The starting design is a 126-residue nanobody directed at a HAD-IB family hydrolase from Campylobacter. The structures here are computed, and every effect on binding is a prediction drawn from them, not a measurement.

Target sequence: MQSEIYAFFDFCETITNFQTLEAFLPIIKNCNPNYSEENNFKRRKEYSELDLQYPTYEVLIDCPIHKVKHKAKEFIYDRVLKNINNNILNKLFWHQDQGHIVAIVSGGLSIYIDEFANLYDIKHVVAVDLECQAGVFTGNIDGIHTMQERKLYKLSQIFDIRNIDLENSYAYSDCVSDIPLLSFVGNPYVVECGKDVRWAKLLNFNIIKGN

Starting nanobody sequence: EVQLQASGGGLVQAGGSLRLSCAASGRKIRSILMAWFRQAPGKEREFVTAIGLGESDTSYTDSVKGRFTISRDNAKNTVYLEMNSLKPEDTAVYYCATSPNLNEDIIYRPEGYNYWGQGTQVTVSS

In silico complex, binder last:
């Protein structure tokens, strides 16, 4: 089997110029017909008393899937597409034109990142999947959280690592928590977005401007 | 890559009408925003109109509002410009362009567009 060159892209503050999850969750809170601070207070107390693991995304509890999907499409068009790091998106296109395999690897939610990926024919998204039951979200994550070293873990579950030409592959990210992903490839790039990037220089990572 | 083929220009008398079209091919999915610019002799290329993915997601420069209509056929990945009540000052080479994003700061500037067509001449005689 011939190995391929991959280009791994973080999403938030790498492809986009903002933290997308922080912007998305309030939208869900406002559209969830079953959202209730009173019920949330009671639920937190009950879970604490029973020593149960509380759902990661409280605003999603009992939210209909179709409402979240609709808001995800709107979010991509109204917010994400208007706040793109142009240099990074152009790099992504360059990788596609070279025949490299492009993947988004993000701690954001697959439900909205998939909409972005569909627009640009990005065939691989490794992001946070949400548990659903009976047409609504439970607020829990389905499977492994896509953060830090767990990004590599989830990548290994989705891709056959023997098919990846690691030394010639690329990774793009903005934050120190992605050092495992950046160290995974021979061509790491750290997106400068107004933050201190001296940590990237110390690790001999390349620096690229978002715009 | 995206390739853009613009057509439909020509010579028309003032008050007349023309319909321009611009077909995008290649990686069509990078054409989220489609726009028309124009360049008159001795002048810089200027924004005319743009359309996003929705039929009503349109922008027009002031001098063409009410006279020009942009539309797109997403199945054909083609953008159209219906030009009515043409004036001599509309004389220019008309260029179609596409952008992969909707960043507002750059919608009206040539620098915001990744791919350009060859242009089609529109000449309006008095």
């Amino acid at each position: 089997m011939q190995s391929e060159i991959y280009a791994f892209f973080d999403f938030c503050e790498t492809i986009t110029n903002f933290q997308t999850l922080e912007a998305f969750l309030p939208i869900i809170k406002n559209c969830n017909p079953n959202y209730s601070e009173e019920n949330n207070f009671k639920r937190r107390k009950e879970y604490s008393e029973l020593d149960l693991q509380y759902p990661t995304y409280e605003v999603l509890i009992d939210c209909p899937i179709h409402k979240v999907k609709h808001k995800a499409k709107e979010f991509i068009y109204d917010r994400v597409l208007k706040n793109i790091n142009n240099n990074i998106l152009n790099k992504l296109f360059w990788h596609q034109d070279q025949g490299h395999i492009v993947a988004i690897v993000s701690g954001g939610l697959s439900i909205y990142i998939d909409e972005f990926a569909n627009l640009y024919d990005i065939k691989h998204v490794v992001a946070v999947d949400l548990e659903c039951q009976a047409g609504v979200f439970t607020g829990n994550i389905d499977g492994i959280h896509t953060m830090q070293e767990r990004k590599l873990y989830k990548l290994s579950q989705i891709f056959d690592i023997r098919n990846i030409d690691l030394e010639n592959s690329y990774a793009y990210s903005d934050c120190v928590s992605d050092i495992p992903l950046l160290s995974f490839v021979g061509n790491p790039y750290v997106v400068e977005c107004g933050k201190d990037v001296r940590w990237a220089k110390l690790l001999n990572f390349n620096i690229i401007k978002g715009n | 890559e995206v390739q853009l083929q613009a057509s439909g220009g020509g010579l028309v008398q003032a008050g007349g009408s023309l319909r321009l079209s611009c077909a995008a091919s290649g990686r069509k999915i990078r054409s989220i925003l489609m726009a028309w610019f124009r360049q008159a002799p001795g002048k810089e290329r200027e924004f005319v109109t743009a359309i996003g993915l929705g039929e009503s997601d349109t922008s027009y420069t002031d001098s063409v509002k009410g006279r020009f209509t942009i539309s797109r056929d997403n199945a054909k990945n083609t953008v159209y410009l219906e030009m009515n009540s043409l004036k001599p000052e509309d004389t220019a080479v008309y260029y179609c362009a596409t952008s992969p994003n909707l960043n507002e700061d750059i919608i009206y500037r040539p620098e915001g567009y990744n791919y350009w067509g060859q242009g089609t001449q529109v000449t309006v005689s008095s």

Residues are numbered sequentially along each chain, not by an antibody scheme. The binder lays its three complementarity-determining regions (CDRs) across a largely helical surface. In CDR1, Arg27 and Arg30 form salt bridges with target Asp97, while Ile29 and Ile32 rest against target Tyr120. In CDR2, Leu53 and Asp57 meet target Tyr77. In CDR3, Pro100 lies on target Leu89 and Phe93, Leu102 lies on target Tyr77 and Leu81, and Asn101 and Asn103 engage the target's Asn83 to Asn86 stretch.

Each trial makes substitutions in the baseline, the best binder design so far.

## Trial 1: I29A and G54D

If I29A and G54D go ahead, the starting design is predicted to be far outperformed as a binder. In CDR1, Ile29 touches target Tyr120 and Asp121, whereas the smaller alanine keeps only Tyr120. In CDR2, Gly54 merely grazes target Tyr77, but Asp54 packs against it and hydrogen bonds to it through its own backbone. Firmer contact with Tyr77 may help, as may withdrawing a hydrophobic group from charged Asp121, though the two cannot be separated. This variant becomes the baseline.

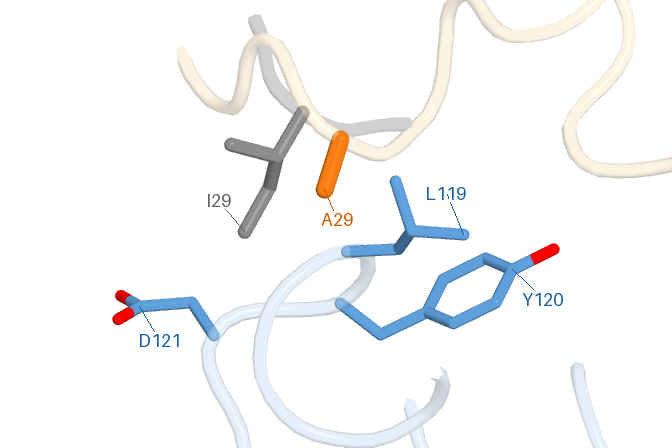
I29A beside target Leu119, Tyr120 and Asp121, with the old side chain in gray, the new one in orange and target residues in blue. These views use one predicted model apiece and draw its polar contacts as dashes; the discussion ignores those that don't recur across predictions.

## Trial 2: R30Y and S31M

The affinity of the R30Y, S31M variant is estimated to be close to the baseline's. Arg30 packs on target Phe93, hydrogen bonds to its backbone and to Gln96, and pairs with Asp97. Tyrosine retains the packing and a hydrogen bond to Asp97, while binder Arg27 picks up Gln96. Position 31 makes no lasting contact with either side chain. A positive charge at 30 thus seems dispensable, but the baseline stays.

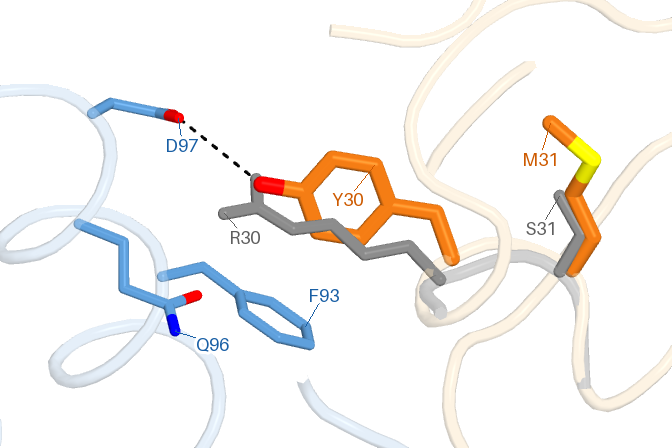
R30Y and S31M with target Phe93, Gln96 and Asp97.

## Trial 3: L102P and Y115F

In simulations, the L102P, Y115F variant binds far less favorably than the baseline, and no reliable pose emerges. In CDR3, Leu102 normally packs on target Tyr77, Leu81 and Lys82 and shares a backbone hydrogen bond with Leu81. Proline lacks an amide hydrogen and restricts the backbone, so it could disrupt this arrangement. Binder Tyr115 only brushes target Phe93, making it the less likely cause.

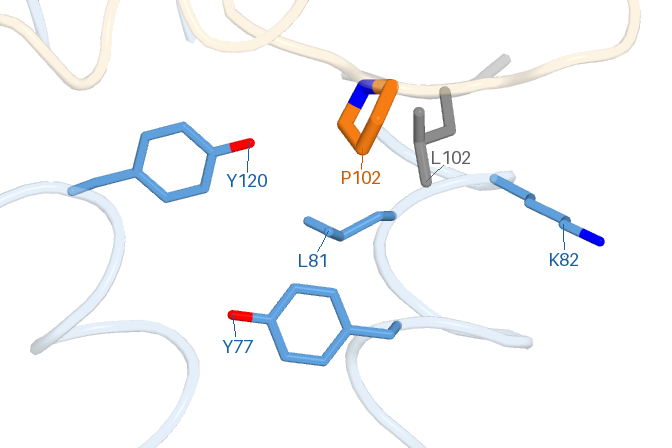
L102P with target Tyr77, Leu81, Lys82 and Tyr120.

## Trial 4: R30M, G52Y, D57N and N103V

Together, R30M, G52Y, D57N and N103V are predicted to weaken binding greatly, leaving the binder's position uncertain. Methionine cannot reproduce the polar contacts of Arg30, and valine has no amide to replace that of Asn103, which hydrogen bonds to the backbone of target Asn83 and Ile84. Both CDR2 substitutions alter the surroundings of target Tyr77. Any of the four could contribute.

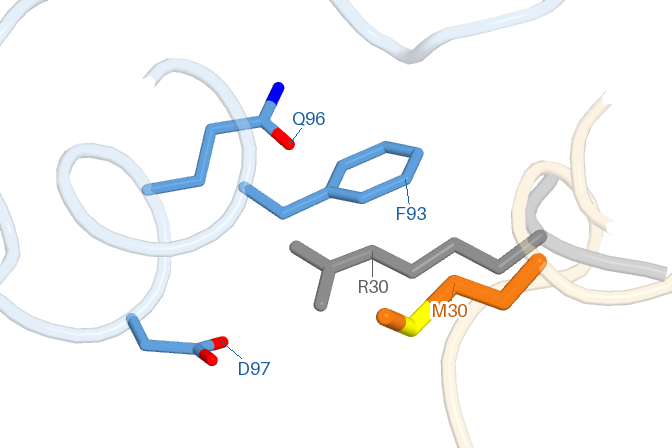
R30M with target Phe93, Gln96 and Asp97.

## Trial 5: A29I and N103G

By the model's reckoning, the A29I, N103G variant is a much weaker binder than the baseline, with no dependable placement. A29I restores the starting residue beside target Tyr120. N103G removes a side chain that packs on target Lys82 and Ile84 and bonds to the loop backbone. Since the starting design docks with Ile29, the missing asparagine is the likelier reason for the lost pose.

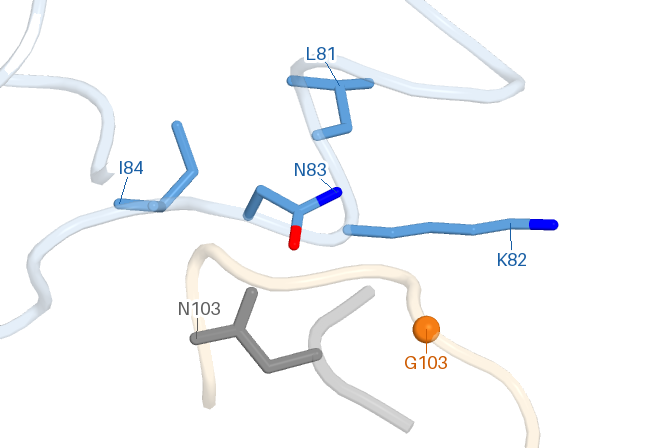
N103G with target Leu81, Lys82, Asn83 and Ile84.

## Trial 6: R30H, I32D and Y115F

With R30H, I32D and Y115F in place, the baseline is expected to remain much the better binder. The variant cannot be positioned with confidence. Histidine is shorter than arginine and usually neutral, a poorer partner for target Asp97. Aspartate brings a charge to where Ile32 packs on target Tyr120, which plausibly costs more than removing the hydroxyl of peripheral Tyr115.

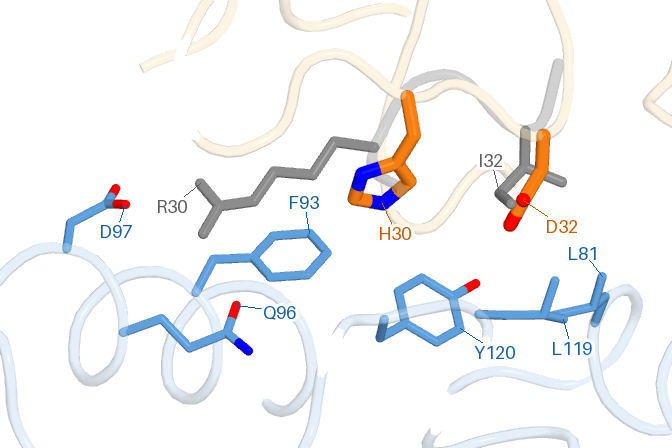
R30H and I32D, laid onto the baseline pose, with target Leu81, Phe93, Gln96, Asp97 and Tyr120.

## Trial 7: R27K and N103L

The R27K, N103L variant's affinity is estimated to be lower than the baseline's. Lys27 keeps the positive charge but loses the salt bridge to target Asp97, only skimming Gln96. Leu103 packs on target Lys82, Asn83 and Asn86 but cannot form asparagine's hydrogen bonds to the loop backbone. Similar charge or size apparently does not replace specific polar contacts, although the cost cannot be divided between the sites.

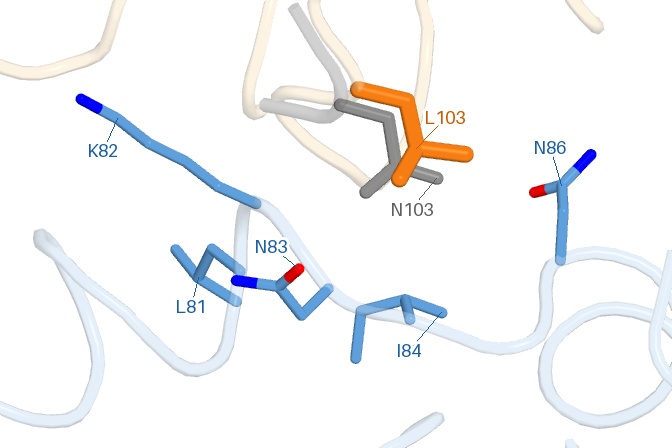
N103L with target Leu81, Lys82, Asn83, Ile84 and Asn86.

## Trial 8: G52R, P100F and L102K

The G52R, P100F, L102K variant binds much less favorably than the baseline in the modelled complex. Arg52 finds no steady partner. Phe100 keeps target Phe93 and the backbone hydrogen bond to Tyr120, but trades packing on Leu89 for Tyr120. Lys102 preserves leucine's contacts while placing a positive charge near target Lys82. Repulsion and added bulk may explain why the binder shifts, pulling Ala29 off target Tyr120 and breaking Leu53's hydrogen bond to target Tyr77.

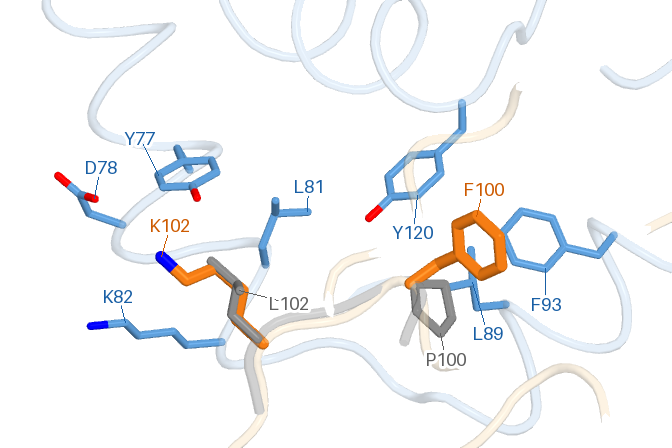
L102K and P100F with target Tyr77, Leu81, Lys82, Leu89, Phe93 and Tyr120.

## Trial 9: I32L, G52D and L53S

Introducing I32L, G52D and L53S sharply weakens predicted binding. Leu32 actually broadens its packing, adding target Leu81 and Leu119 to Tyr120. However, Asp52 makes no sustained contact, and little Ser53 hardly reaches target Tyr77. The backbone hydrogen bonds from binder positions 53 and 54 to Tyr77 disappear, as does a salt bridge from binder Glu104 to target Lys82. Loosening CDR2 probably outweighs any gain in CDR1.

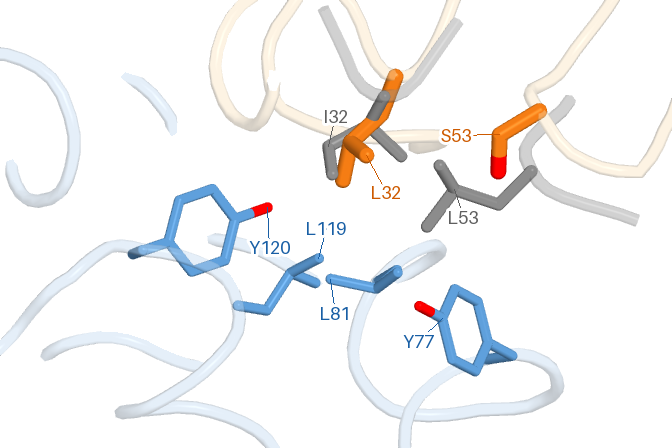
I32L and L53S with target Tyr77, Leu81, Leu119 and Tyr120.

## Trial 10: D54N, P100W and N103G

The model rates the D54N, P100W, N103G variant a far weaker binder than the baseline. Trp100 keeps proline's contacts and adds target Asn90, but binder Asn114 loses its hydrogen bond to that residue. Asn54 retains only a glancing contact with target Tyr77, and Gly103 gives up the bonds to the Asn83 and Ile84 backbone. A larger ring at the center does not appear to repay losses on either side.

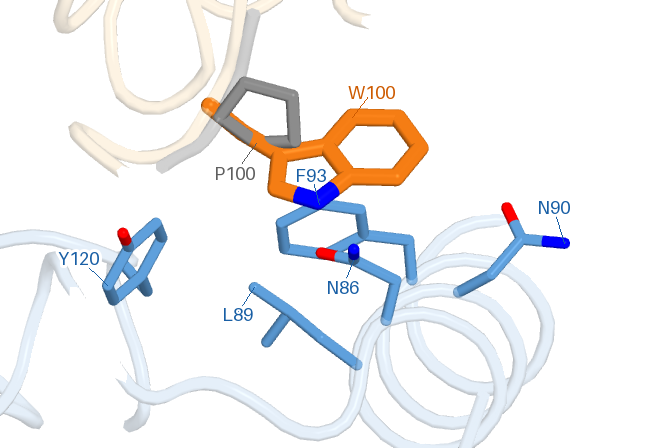
P100W with target Asn86, Leu89, Asn90, Phe93 and Tyr120.

## Trial 11: R27Y, I32L, L102F and N103D

If R27Y, I32L, L102F and N103D are adopted, predicted binding falls far behind the baseline, and no convincing complex forms. Tyr27 cannot make a salt bridge with target Asp97, Leu32 reshapes the contact with Tyr120, and Phe102 adds bulk beside Leu81. Aspartate resembles Asn103 in shape but cannot donate hydrogen bonds to backbone carbonyls. The individual effects remain unresolved.

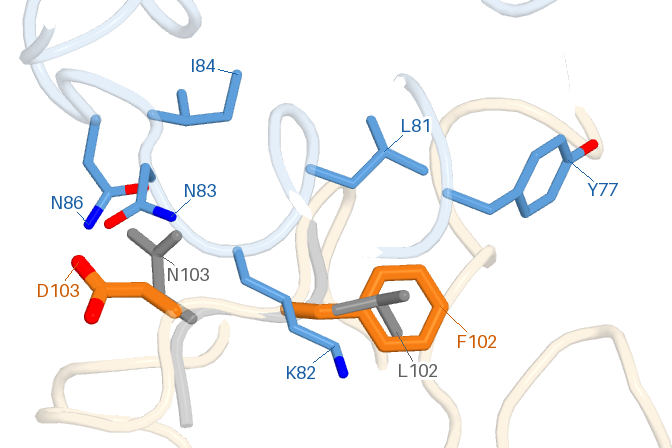
L102F and N103D with target Tyr77, Leu81, Lys82, Asn83, Ile84 and Asn86.

## Trial 12: R30Y, S31M and L53I

The R30Y, S31M, L53I variant's affinity is estimated to be higher than the baseline's. Because the first two substitutions were neutral together in trial 2, the comparison points to L53I, at least in their company. Ile53 still packs on target Tyr77, although CDR2's hydrogen bonds to that residue are lost, along with Leu102's contact with it. Tyr30 keeps only its packing on target Phe93, now joined by Ala29, and Met31 remains unengaged.

Binder Asp57 gains a salt bridge with target Lys82, while binder Asp54 comes near the like charge of target Asp78. The branched isoleucine may reseat CDR2, but these mixed changes do not fully explain the gain. All three substitutions enter the baseline.

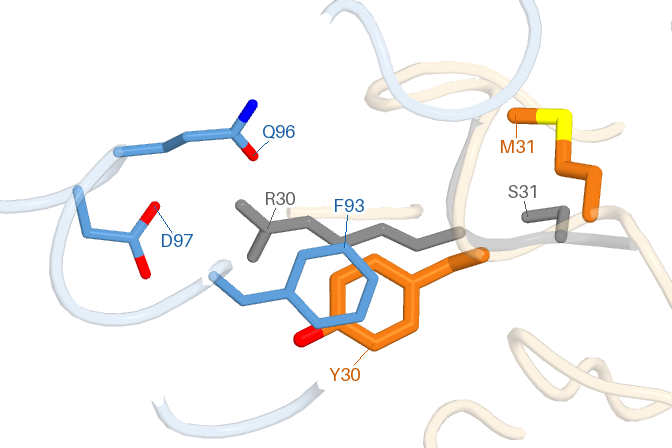
R30Y and S31M with target Phe93, Gln96 and Asp97.

## Trial 13: Y30R, I32G and P100T

In simulations, the Y30R, I32G, P100T variant binds far less favorably than the baseline and has no well-defined pose. Arginine has already been accommodated at 30, so suspicion falls on the other two. Glycine erases Ile32's packing on target Leu119 and Tyr120, and threonine replaces the rigid ring of Pro100 with a more polar group beside target Leu89 and Phe93.

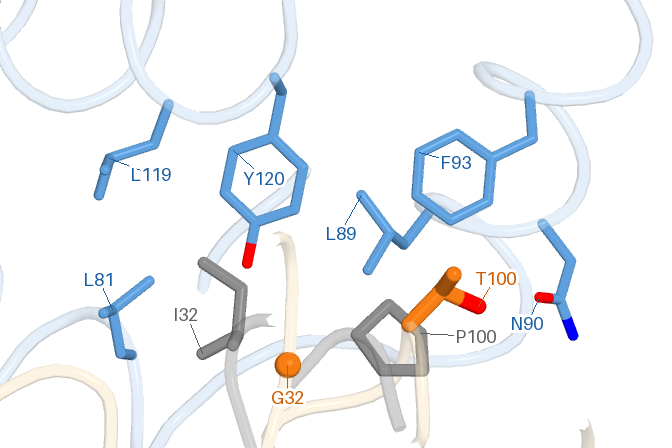
P100T and I32G, laid onto the baseline pose, with target Leu81, Leu89, Phe93, Leu119 and Tyr120.

## Trial 14: K28T, D57T, I106T and I107R

Combining K28T, D57T, I106T and I107R is predicted to strengthen binding. None of the new side chains makes much contact. Thr28, like the lysine before it, grazes target Leu119, and Thr106 stays clear. Thr57 gives up the salt bridge to target Lys82, and it and Arg107 only brush that residue.

The notable changes lie elsewhere. Binder Arg27 leaves target Asp97 for a salt bridge with Asp121 and hydrogen bonds to Gln96 and the Tyr120 backbone. Binder Asp54 no longer sits near target Asp78, though Ile32 loses target Leu119. The benefit therefore looks indirect and cannot be assigned to one substitution. All four are carried forward.

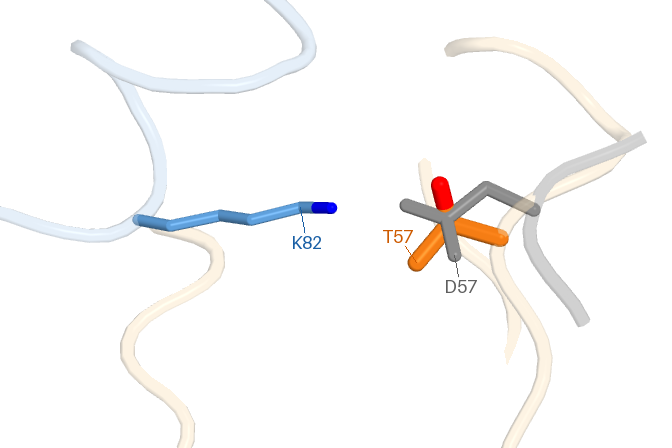
D57T beside target Lys82.

## Trial 15: Y30D and I32T

By the model's estimate, the Y30D, I32T variant is a much weaker binder than the baseline. Asp30 scarcely touches target Phe93, and Thr32 makes only light contact with target Leu81 and Tyr120. Binder Arg27 swings from Asp121 back to Asp97, and Asn103 stops packing on target Ile84. Smaller, polar side chains seem to cover the two aromatic rings poorly.

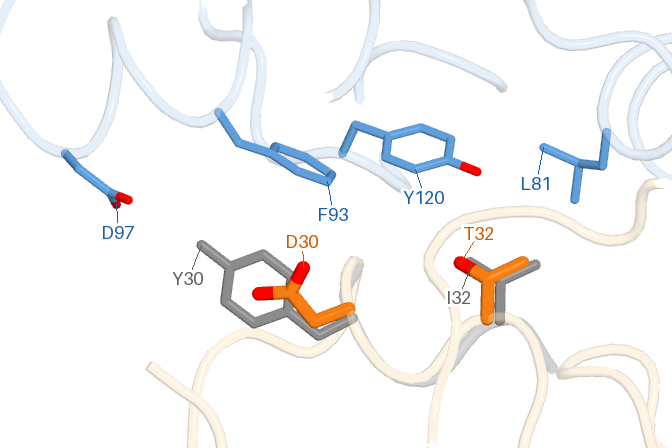
I32T and Y30D with target Leu81, Phe93, Asp97 and Tyr120.

## Trial 16: R27Y, P100L and L102W

Should R27Y, P100L and L102W go ahead, the baseline is expected to be the better binder by a wide margin. No trustworthy pose is found. Tyrosine cannot reproduce Arg27's salt bridge to target Asp121. Leu100 and Trp102 remain hydrophobic, but their extra size may crowd the contacts with target Leu89, Phe93 and Leu81.

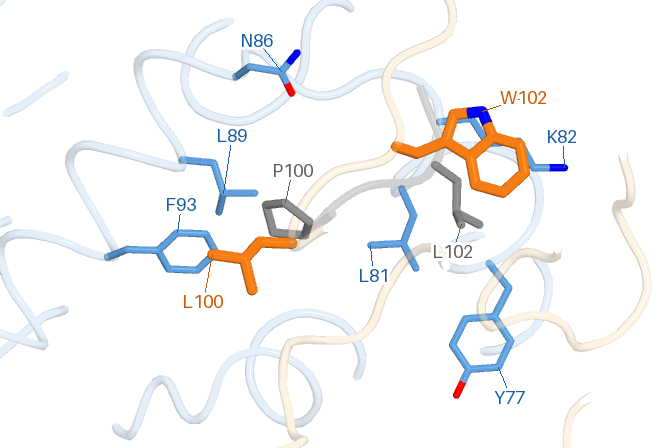
P100L and L102W with target Tyr77, Leu81, Lys82, Asn86, Leu89 and Phe93.

## Trial 17: I32A and N103Q

The I32A, N103Q variant's estimated affinity is far below the baseline's, and its placement is unresolved. Alanine removes most of the side chain that meets target Tyr120. Glutamine keeps the amide of Asn103 but extends it by one carbon, perhaps overshooting the backbone of target Asn83 and Ile84. Either change could be responsible.

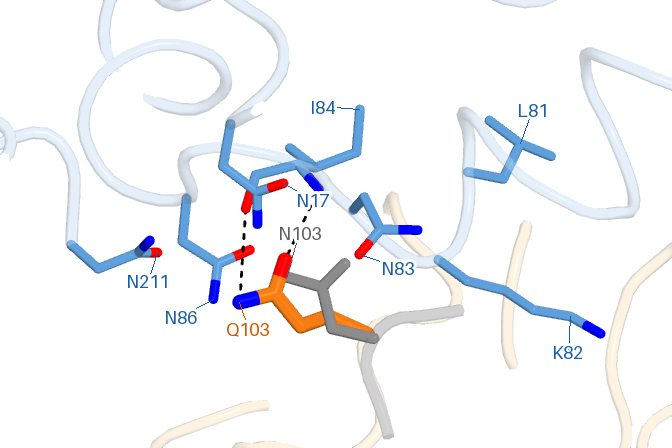
N103Q with target Leu81, Lys82, Asn83, Ile84 and Asn86.

## Trial 18: T57Y, P100M and L102Y

The T57Y, P100M, L102Y variant is computed to bind much less favorably than the baseline. Tyr57 still barely reaches target Lys82, and Tyr102 adds no partners to those of leucine. Met100 keeps target Phe93 and the hydrogen bond to Tyr120 but loses Leu89. Binder Arg27 again abandons target Asp121 and the Tyr120 backbone for Asp97. These losses may contribute, though they hardly account for so large a drop.

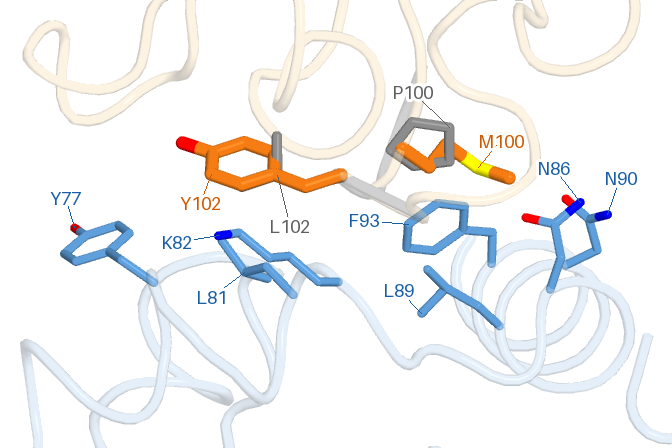
P100M and L102Y with target Tyr77, Leu81, Lys82, Asn86, Leu89 and Phe93.

## The resulting design

The best design is the variant from trial 14, which carries K28T, I29A, R30Y, S31M, L53I, G54D, D57T, I106T and I107R. It is predicted to bind far better than the starting design, and its interface is modelled with confidence.

Final nanobody sequence: EVQLQASGGGLVQAGGSLRLSCAASGRTAYMILMAWFRQAPGKEREFVTAIGIDESTTSYTDSVKGRFTISRDNAKNTVYLEMNSLKPEDTAVYYCATSPNLNEDTRYRPEGYNYWGQGTQVTVSS

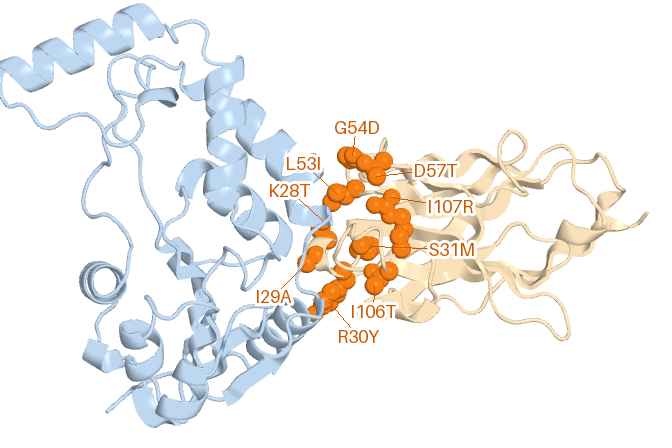
The final complex, with the target in pale blue, the binder in pale orange and side chains that differ from the start as orange spheres.

## What the target wants from a binder

The predictions favor keeping the core of CDR3 intact. Compact Pro100 covers target Leu89 and Phe93, Asn101 hydrogen bonds to target Asn86, Leu102 fits against target Leu81 and Lys82, and the short amide of Asn103 bonds to the backbone of target Asn83 and Ile84. Every variant altering position 100, 102 or 103 scores worse in the model, although each carries other substitutions too.

Around this core, the predictions favor covering the target's aromatic rings: Phe93 with tyrosine or arginine at binder position 30, Tyr120 with Ala29 and Ile32, and Tyr77 with Ile53 and Asp54. They also favor arginine at 27, within reach of target Asp97 or Asp121.

They weigh against small or polar replacements at 32 and 53, aspartate at 30, replacing Gly52, extra bulk at 100 and 102, and a positive charge at 102 beside target Lys82. The predicted gains come from reshaping the surroundings of the CDR3 core while leaving its side chains in place.